The starting design is a 64-residue helical minibinder that rests its first and third helices against a polyketide cyclase from Streptosporangiaceae. The target sequence used here may represent one domain of that protein.

Target: MRTSTTIAAPASTIWAALLDIERWPDWTGTVTAAAWLDAGPTRTGRRARLTQPRLGTAEWEITEHDPERSFSWARRSAGVVTVGGHVLSPSPGGGTTLTLSIDHSGPLAGMVRLLTDRLTRRYIDTEARGLKAHCER

Starting design: MLAVQEMMEIAERAVNNYFENGGADVVAFVDRLVSDPRDRRQTRALARAMLAVRLREYRRAGRQ

A model of the two together, with the target as the first chain:
């Protein structure tokens, strides 16, 4: 599942806001708390704790990182791996295109999609709009 | 109301208990831990689905 929006800001500005996860509650109501669990720069294996309404608290681990272009992180549950993707790309008309994604895999992915897809759609759409508004102010 | 992550954790515990205790009832396990009727229905469904997956994997491994 994906959403995209164009943001009138440089990729570097948007990237800084994305990696400052402790400030995410300031621009999206879909996160009530977030913190990096490991010190140092973002890299594969860096862990975060996120608390989200209705979804609960989970640990996410960076699985892909390309500075100012993309990062992905994963949460692992019994029978399901969930990957959250964040991609920045140049917009043809100027600005930066943000693409957010959520994907479930594993034998229980179908059940998790049935329970959560409507909520997840609302959350990534809200997050994309919130980040846009945050970066364009 | 239980968060989705809490339901998943209880369902996993119910299935682990099934395998550890000679096929102990996953529905009864969920019902002892979850009191809200809506949370109970959802958590039971998760536990049954997890059990079905684990049983298919067990049977395939044992018959292959």
């Amino acid at each position: 599942m994906r959403t995209s929006t164009t943001i009138a800001a440089p990729a570097s500005t948007i990237w800084a806001a994305l990696l400052d996860i402790e400030r995410w509650p300031d621009w999206t109501g879909t996160v009530t708390a977030a913190a990096w669990l490991d010190a140092g720069p973002t890299r594969t294996g860096r862990r975060a704790r996120l608390t989200q309404p209705r979804l609960g608290t989970a640990e996410w681990e960076i699985t892909e990182h390309d500075p100012e272009r993309s990062f992905s992180w994963a949460r692992r549950s019994a029978g399901v791996v969930t990957v959250g993707g964040h991609v920045l790309s140049p917009s043809p008309g100027g600005g930066t295109t943000l693409t957010l994604s959520i994907d479930h895999s594993g034998p229980l992915a179908g059940m998790v999609r049935l329970l959560t897809d409507r909520l997840t759609r609302r959350y990534i759409d809200t997050e994309a709009r919130g980040l846009k508004a945050h970066c364009e102010r | 109301m239980l968060a989705v992550q809490e339901m998943m954790e209880i369902a996993e515990r119910a299935v682990n208990n099934y395998f550890e205790n000679g096929g102990a009832d996953v529905v009864a396990f969920v019902d002892r831990l979850v009191s809200d009727p809506r949370d109970r229905r959802q958590t039971r469904a998760l536990a049954r689905a997890m059990l079905a997956v684990r049983l298919r994997e067990y049977r395939r491994a044992g018959r292959q």

Near the binder's N-terminus, Leu2 and Val4 make backbone hydrogen bonds with target Arg54, and Val4 lies against target Leu55 and Thr116. Binder Gln5 pairs its backbone with that of target Leu55 and also hydrogen bonds to target Arg75. Farther along helix 1, Met8 meets target Val112 and Glu12 meets target Ala78. From the binder's helix 3, Gln42 and Leu46 lean on target Leu115, Met50 on target Leu108, and Val53 on target Pro107.

All structures here are predicted, and the binding outcomes are computed from their interfaces rather than measured. Each variant is made from and compared with the parent sequence, the best design up to that point.

## Variant 1: Gln5→Met

Gln5→Met gives a poorer predicted binder and is not kept. Methionine preserves the backbone hydrogen bond with target Leu55 and lies against Leu55, Gly56, Ala58 and Arg75 on the target's strands, but glutamine's hydrogen bond to Arg75 is gone. In this sequence, the added nonpolar contact apparently does not make up for the change.

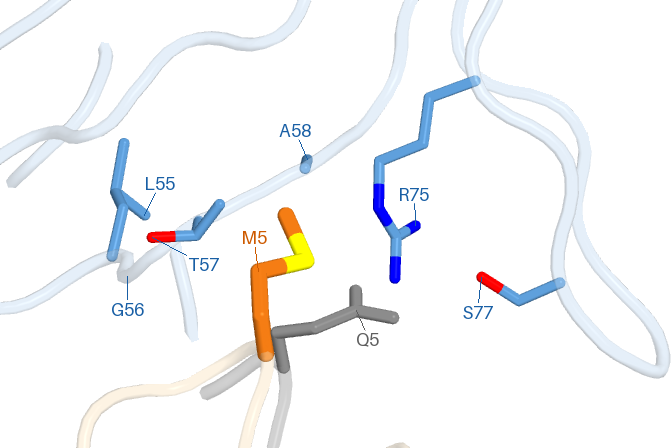
Gln5→Met beside target Leu55, Gly56, Ala58 and Arg75, with the old side chain gray, the new one orange and target residues blue. Only one of the repeated predictions is pictured each time, with dashes for its possible hydrogen bonds; the description keeps to bonds found in a majority of the models.

## Variant 2: Ala3→Met/Ala45→Glu

With Ala3→Met/Ala45→Glu, predicted binding is much weaker. In the parent sequence, Ala3 in the N-terminal loop grazes target Arg54, Leu55 and Gly56, while Ala45 in helix 3 grazes target Met111. The variant cannot be placed reliably on the target. Crowding near the backbone pairing, or a charge beside a nonpolar residue, could be responsible, but the two effects are not separated.

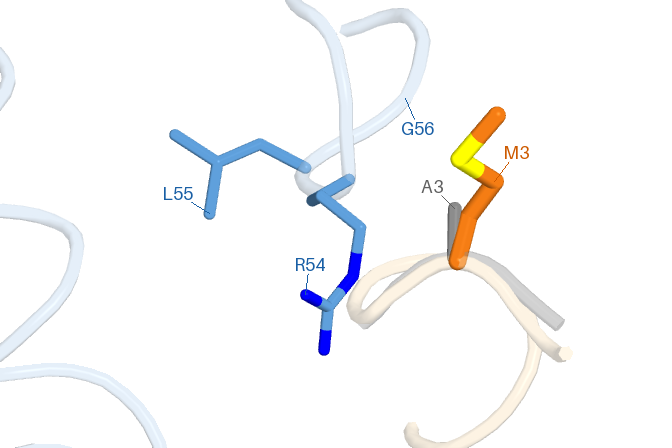
Ala3→Met with target Arg54, Leu55 and Gly56.

## Variant 3: Glu57→Asn

Glu57→Asn leaves predicted binding about the same, and the parent sequence stands. Neither side chain at this helix 3 position keeps a lasting contact with the target, which probably explains why removing the negative charge matters little.

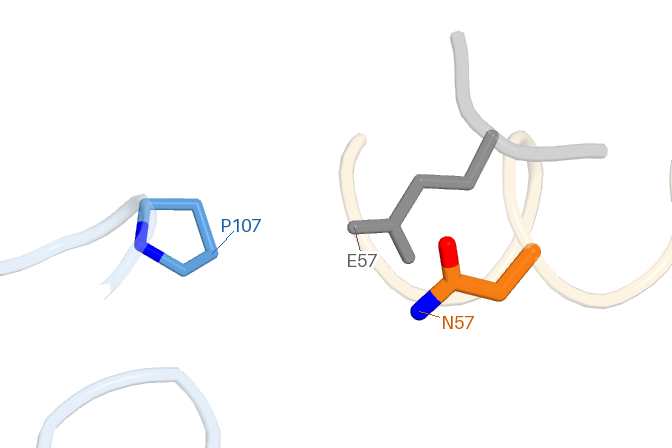
Glu57→Asn, shown with target Pro107.

## Variant 4: Met7→Leu/Gln42→Lys

The pair Met7→Leu/Gln42→Lys is computed to be neutral and is not adopted. Binder position 7, in helix 1, engages the target with neither residue. In helix 3, Lys42 rests on target Leu115 as glutamine does. Both side chains have methylene groups beneath a polar tip, and these may be what the leucine recognizes.

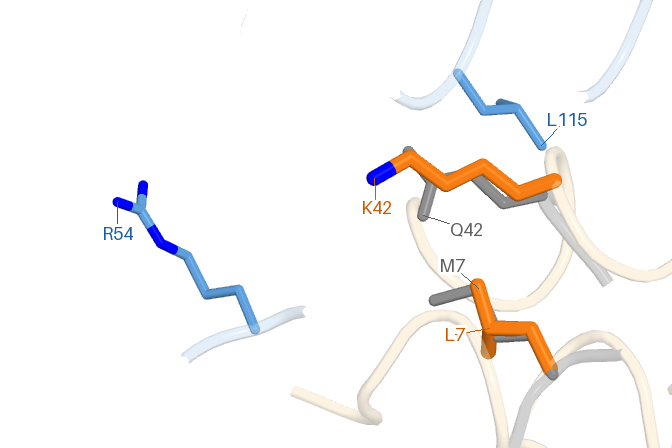
Met7→Leu/Gln42→Lys with target Arg54 and Leu115.

## Variant 5: Glu12→Leu/Met50→Tyr

Predicted binding is weaker for Glu12→Leu/Met50→Tyr. Leu12 retains the contact with target Ala78, and Tyr50 keeps target Leu108 while reaching Ala78 and Gly79 in a target loop. Elsewhere, binder Met8 gains target Ser77 and Val80, and binder Gln5 loses its hydrogen bond to target Arg75. The new side chains may shift how helix 1 sits, so that broader contact does not amount to a better fit.

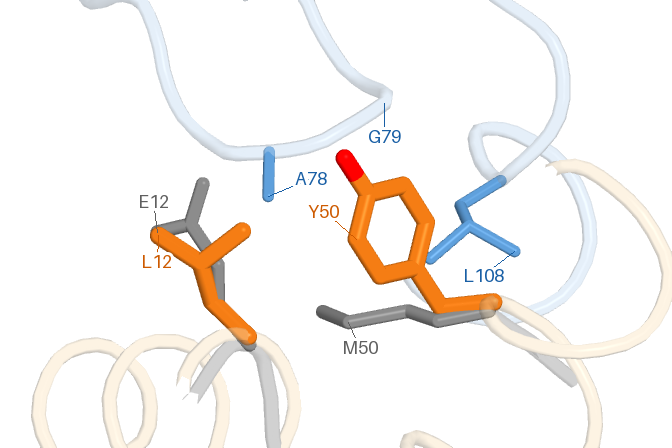
Glu12→Leu/Met50→Tyr near target Ala78, Gly79 and Leu108.

## Variant 6: Met8→Ser/Leu46→Ala

Met8→Ser/Leu46→Ala is computed to be strongly unfavorable. In the parent sequence, Met8 and Leu46 reach from different binder helices to Val112 and Leu115 on the target's helical surface. With both shortened, no dependable bound arrangement emerges. Loss of hydrophobic packing is the likely cause, although this pair alone cannot apportion it.

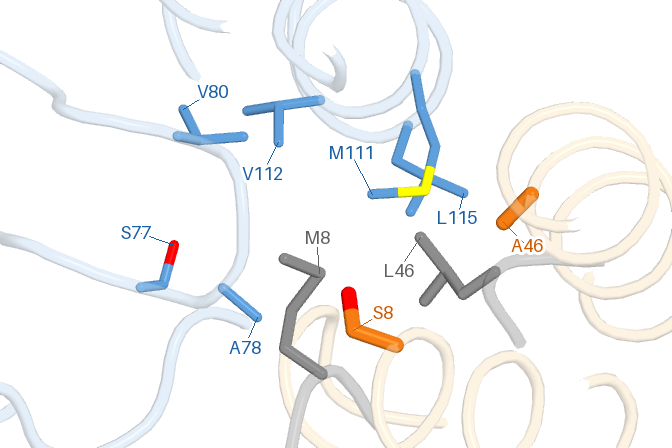
Met8→Ser/Leu46→Ala among target Val80, Met111, Val112 and Leu115.

## Variant 7: Val4→Leu/Ala49→Phe

The variant Val4→Leu/Ala49→Phe is a poorer predicted binder. Leu4 repeats valine's backbone bond with target Arg54 and its contacts with target Leu55 and Thr116, finding no new partner. In helix 3, Phe49 presses on target Leu108 and Met111, which alanine only brushes. The hydrogen bond from binder Gln5 to target Arg75 disappears. The extra bulk may disturb the binder's seating, but neither mutation can be singled out.

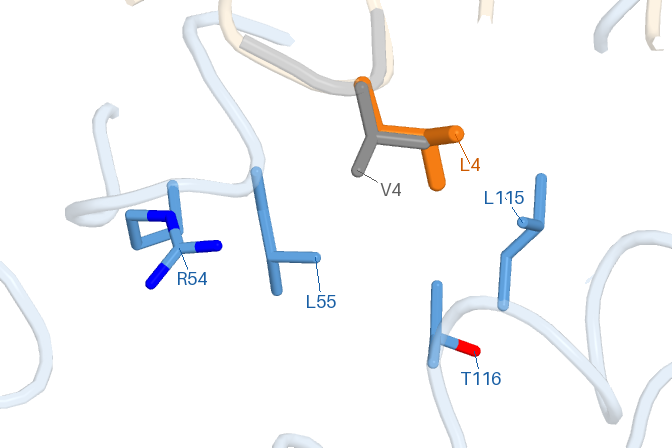
Val4→Leu with target Arg54, Leu55, Leu115 and Thr116.

## Variant 8: Glu12→Ala

Glu12→Ala makes no appreciable difference to predicted binding, so the starting design remains the parent sequence. Alanine no longer reaches target Ala78, and binder Gln5 again loses its hydrogen bond to target Arg75. Both interactions seem dispensable here, which cautions against blaming the earlier setbacks on that bond alone.

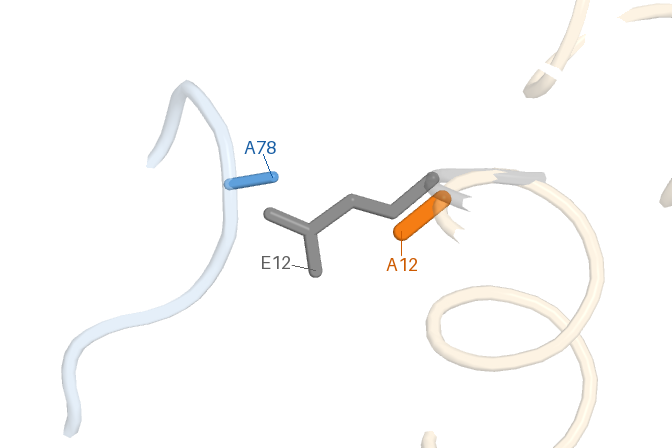
Glu12→Ala opposite target Ala78.

## Variant 9: Met8→Ala

Met8→Ala on its own yields a far poorer predicted binder. It removes most of the side chain that meets target Val112, and the binder's placement becomes uncertain. A long, flexible, nonpolar residue probably fills space between helix 1 and the target that a methyl group cannot.

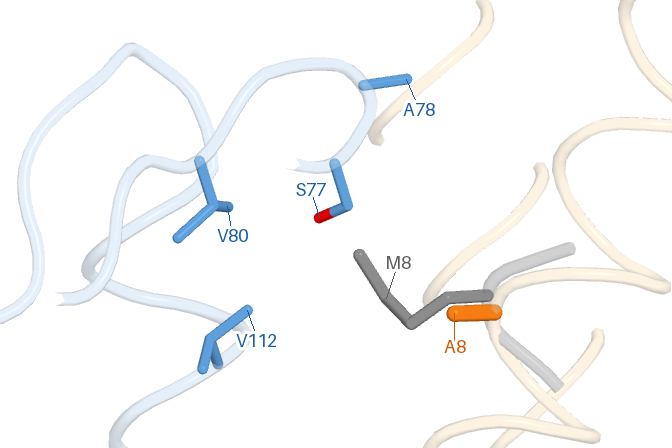
Met8→Ala with target Ser77, Ala78, Val80 and Val112.

## Variant 10: Val4→Phe

Val4→Phe is computed to be favorable, and this variant becomes the parent sequence. Phenylalanine keeps the backbone bond with target Arg54 and the contacts with target Leu55 and Thr116, and it extends to target Val112 and Leu115. Neighboring binder Gln5 also settles against target Leu55, Thr57 and Ala58. The ring appears to fill a hydrophobic space between the target's strand and helix that valine only partly occupies.

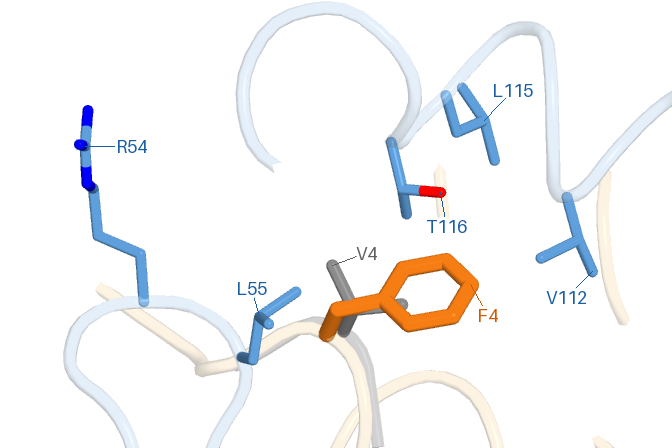
Val4→Phe among target Arg54, Leu55, Val112, Leu115 and Thr116.

## Variant 11: Gln5→Met/Met7→Lys

Predicted binding is stronger with Gln5→Met/Met7→Lys, and both mutations join Phe4 in the parent sequence. Met5 retains the backbone bond with target Leu55 and packs against target Leu55, Ala58 and Arg75. It gives up glutamine's hydrogen bond to Arg75 and its contacts with target Gly56 and Thr57. Binder position 7 has no persistent partner before or after.

Gln5→Met alone is computed to be unfavorable in the starting design, so context matters. Phe4 may position the methionine better, or lysine may suit an exposed site on helix 1. The contacts do not decide between these readings.

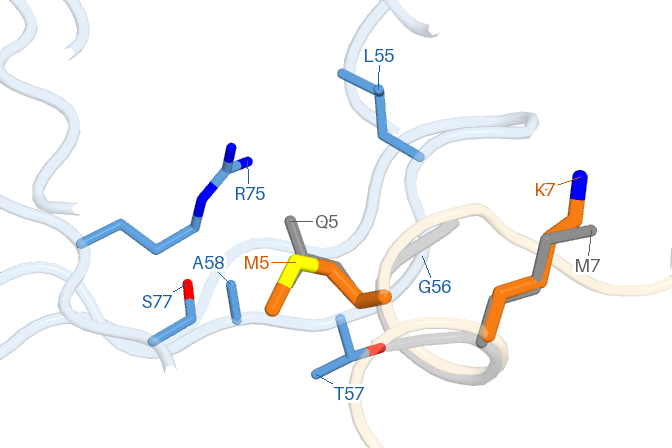
Gln5→Met/Met7→Lys with target Leu55, Gly56, Thr57, Ala58 and Arg75.

## Variant 12: Met8→His/Leu46→Gln

Met8→His/Leu46→Gln makes predicted binding far weaker. In the parent sequence, Met8 now lightly touches target Ser77, Ala78 and Val80, while Leu46 lies against target Met111 and Leu115. The variant has no well-defined bound position. Because these replacements keep much of the original bulk, the result suggests that nonpolar character matters at one or both sites: polar groups are costly to bury without hydrogen-bond partners.

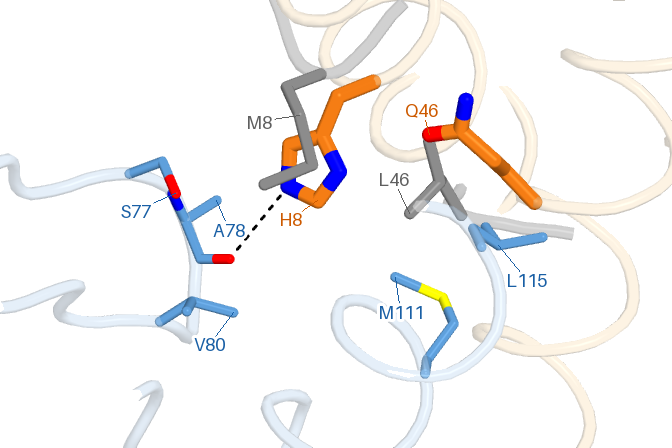
Met8→His/Leu46→Gln near target Ser77, Ala78, Val80, Met111 and Leu115.

## Variant 13: Gln64→Asn

Gln64→Asn gives an essentially equivalent predicted binder and is not carried forward. The binder's last residue sits in a loop and has no sustained contact with the target in either form, so shortening this amide side chain leaves little to change at the interface.

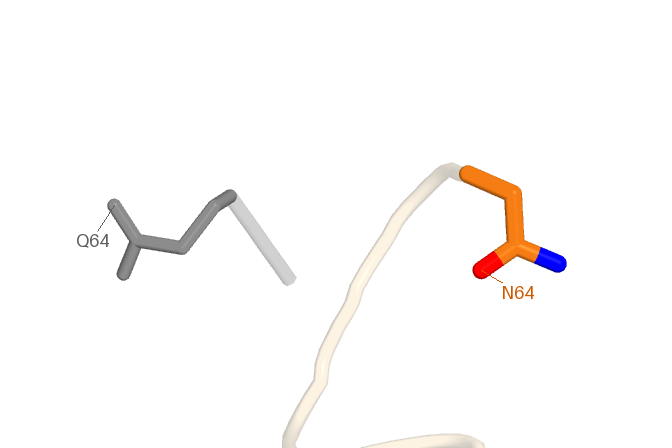
Gln64→Asn, with the old binder laid onto the new pose and no target residue near enough to draw.

## Variant 14: Ala49→Gly

Predicted binding holds about level with Ala49→Gly, and alanine stays in the parent sequence. There, its methyl group rests on target Leu108 and Met111, whereas glycine merely skims Leu108. This small contact from helix 3 seems to contribute little.

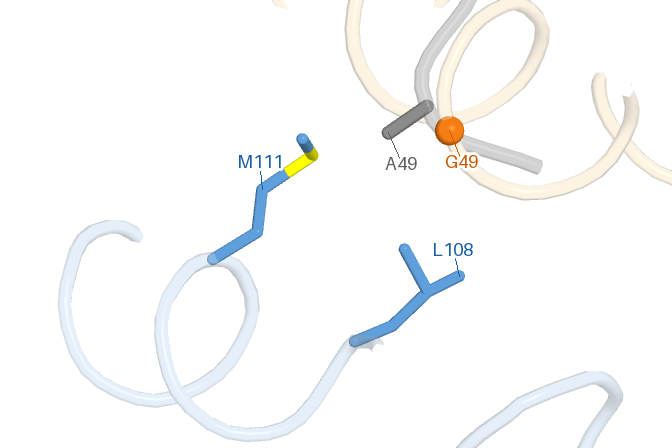
Ala49→Gly facing target Leu108 and Met111.

## Variant 15: Leu46→Ala

The single mutation Leu46→Ala is computed to be highly unfavorable. Alanine still touches target Met111 but falls short of target Leu115. The effects spread: binder Ala49 loses target Met111, and binder Phe4 loses a backbone hydrogen bond that it makes with target Leu55 in the parent sequence. Leu46 thus appears to be a hydrophobic anchor that helps seat both contacting helices.

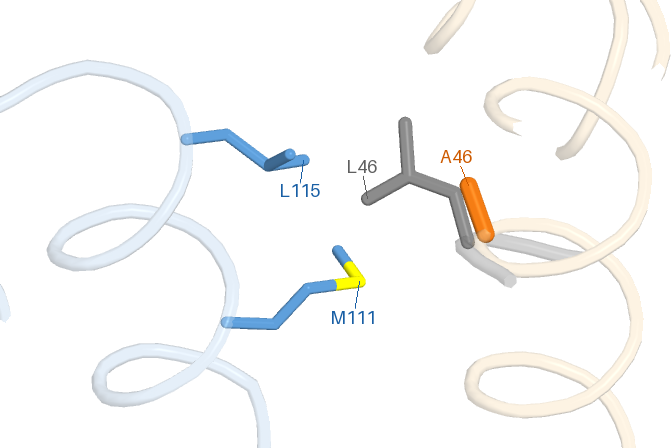
Leu46→Ala with target Met111 and Leu115.

## Variant 16: Gln42→Ala

Gln42→Ala produces a poorer predicted binder. Glutamine lies against target Leu115, while alanine in this variant holds no regular contact. The cost plausibly comes from leaving part of that leucine uncovered, since no hydrogen bond to the target is involved.

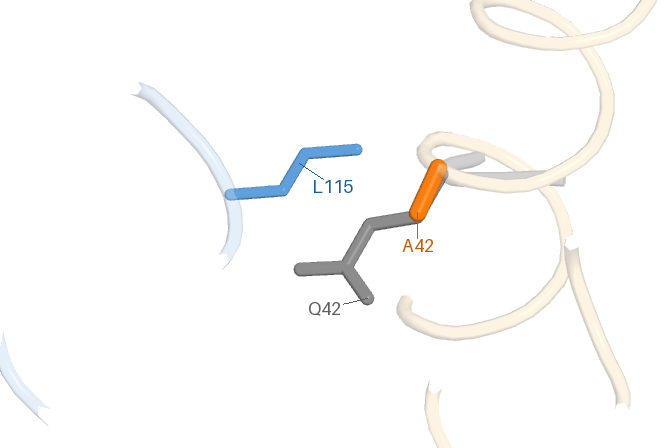
Gln42→Ala beside target Leu115.

## Variant 17: Gln42→Ala/Ala49→Gly

Together, Gln42→Ala/Ala49→Gly leave predicted binding roughly unchanged, and the parent sequence is retained. Gly49 again gives up target Met111 and only brushes target Leu108, but this time Ala42 does reach target Leu115. Removing the methyl group at position 49 may let helix 3 settle slightly differently. If so, keeping contact with Leu115 matters more than the identity of binder residue 42.

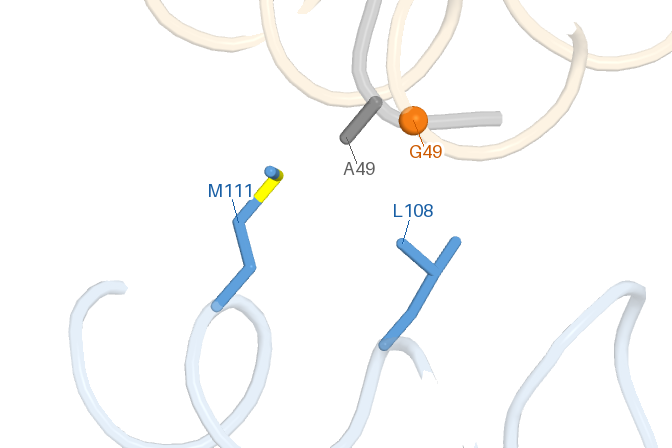
Ala49→Gly in the double mutant, with target Leu108 and Met111.

## Variant 18: Arg38→Glu/Tyr58→Arg

Arg38→Glu/Tyr58→Arg is computed to have little effect and is not kept. One mutation reverses a charge and the other replaces an aromatic ring with a cation. Both helix 3 positions lack stable contact with the target before and after, which likely accounts for their tolerance.

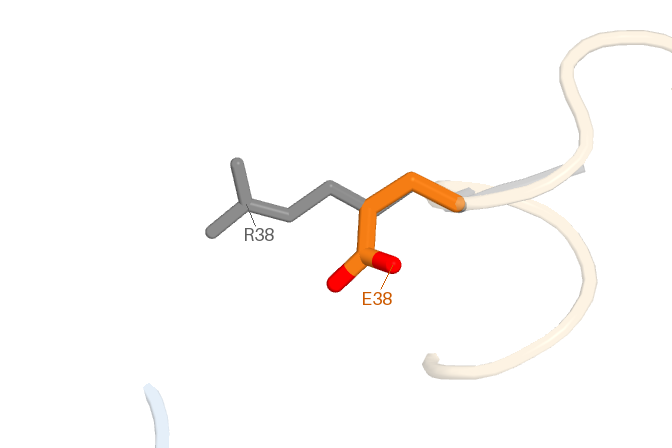
Arg38→Glu, with no target residue close enough to be shown.

## The final design and its interface

The best design overall is variant 11, which carries Val4→Phe/Gln5→Met/Met7→Lys. It is a far better predicted binder than the starting design, and its interface is modelled with confidence.

Final design: MLAFMEKMEIAERAVNNYFENGGADVVAFVDRLVSDPRDRRQTRALARAMLAVRLREYRRAGRQ

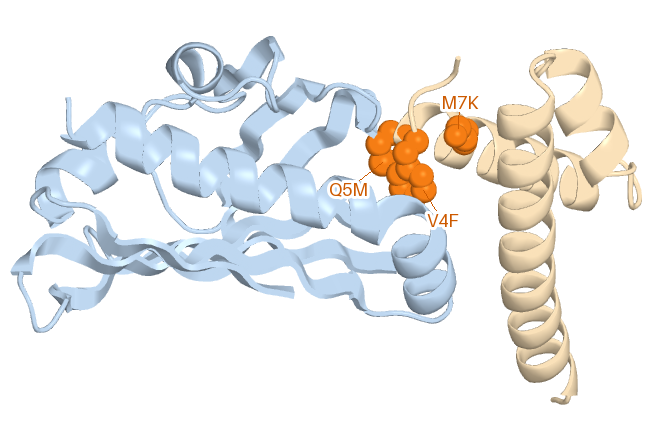
The whole final complex, with the target pale blue, the binder pale orange and the side chains that differ from the start as orange spheres.

The predictions favor a binder that pairs the backbone at the start of helix 1 with target Arg54 and Leu55 and surrounds that pairing with nonpolar packing. At binder position 4 they favor phenylalanine, which spans target Leu55, Val112, Leu115 and Thr116. Methionine at position 5 fits against target Leu55, Ala58 and Arg75, though its predicted benefit appears only alongside Phe4 and Lys7.

They also favor substantial hydrophobic side chains at binder positions 8 and 46, here methionine and leucine. Position 42 is more permissive, provided it still reaches target Leu115. Binder Met50 and Val53 complete the surface around target Ala78, Pro107 and Leu108, though neither is varied alone. Small residues suffice at binder positions 12 and 49, and positions 38, 57, 58 and 64 tolerate the changes tried.

The clearest things to avoid are shortening binder Met8 or Leu46 and making the pair polar. Larger residues at binder positions 3 and 45, or the pairs Leu12 with Tyr50 and Leu4 with Phe49, are also disfavored, with the individual causes unresolved. Added bulk is predicted to help where it reaches new hydrophobic surface while preserving the interactions already in place.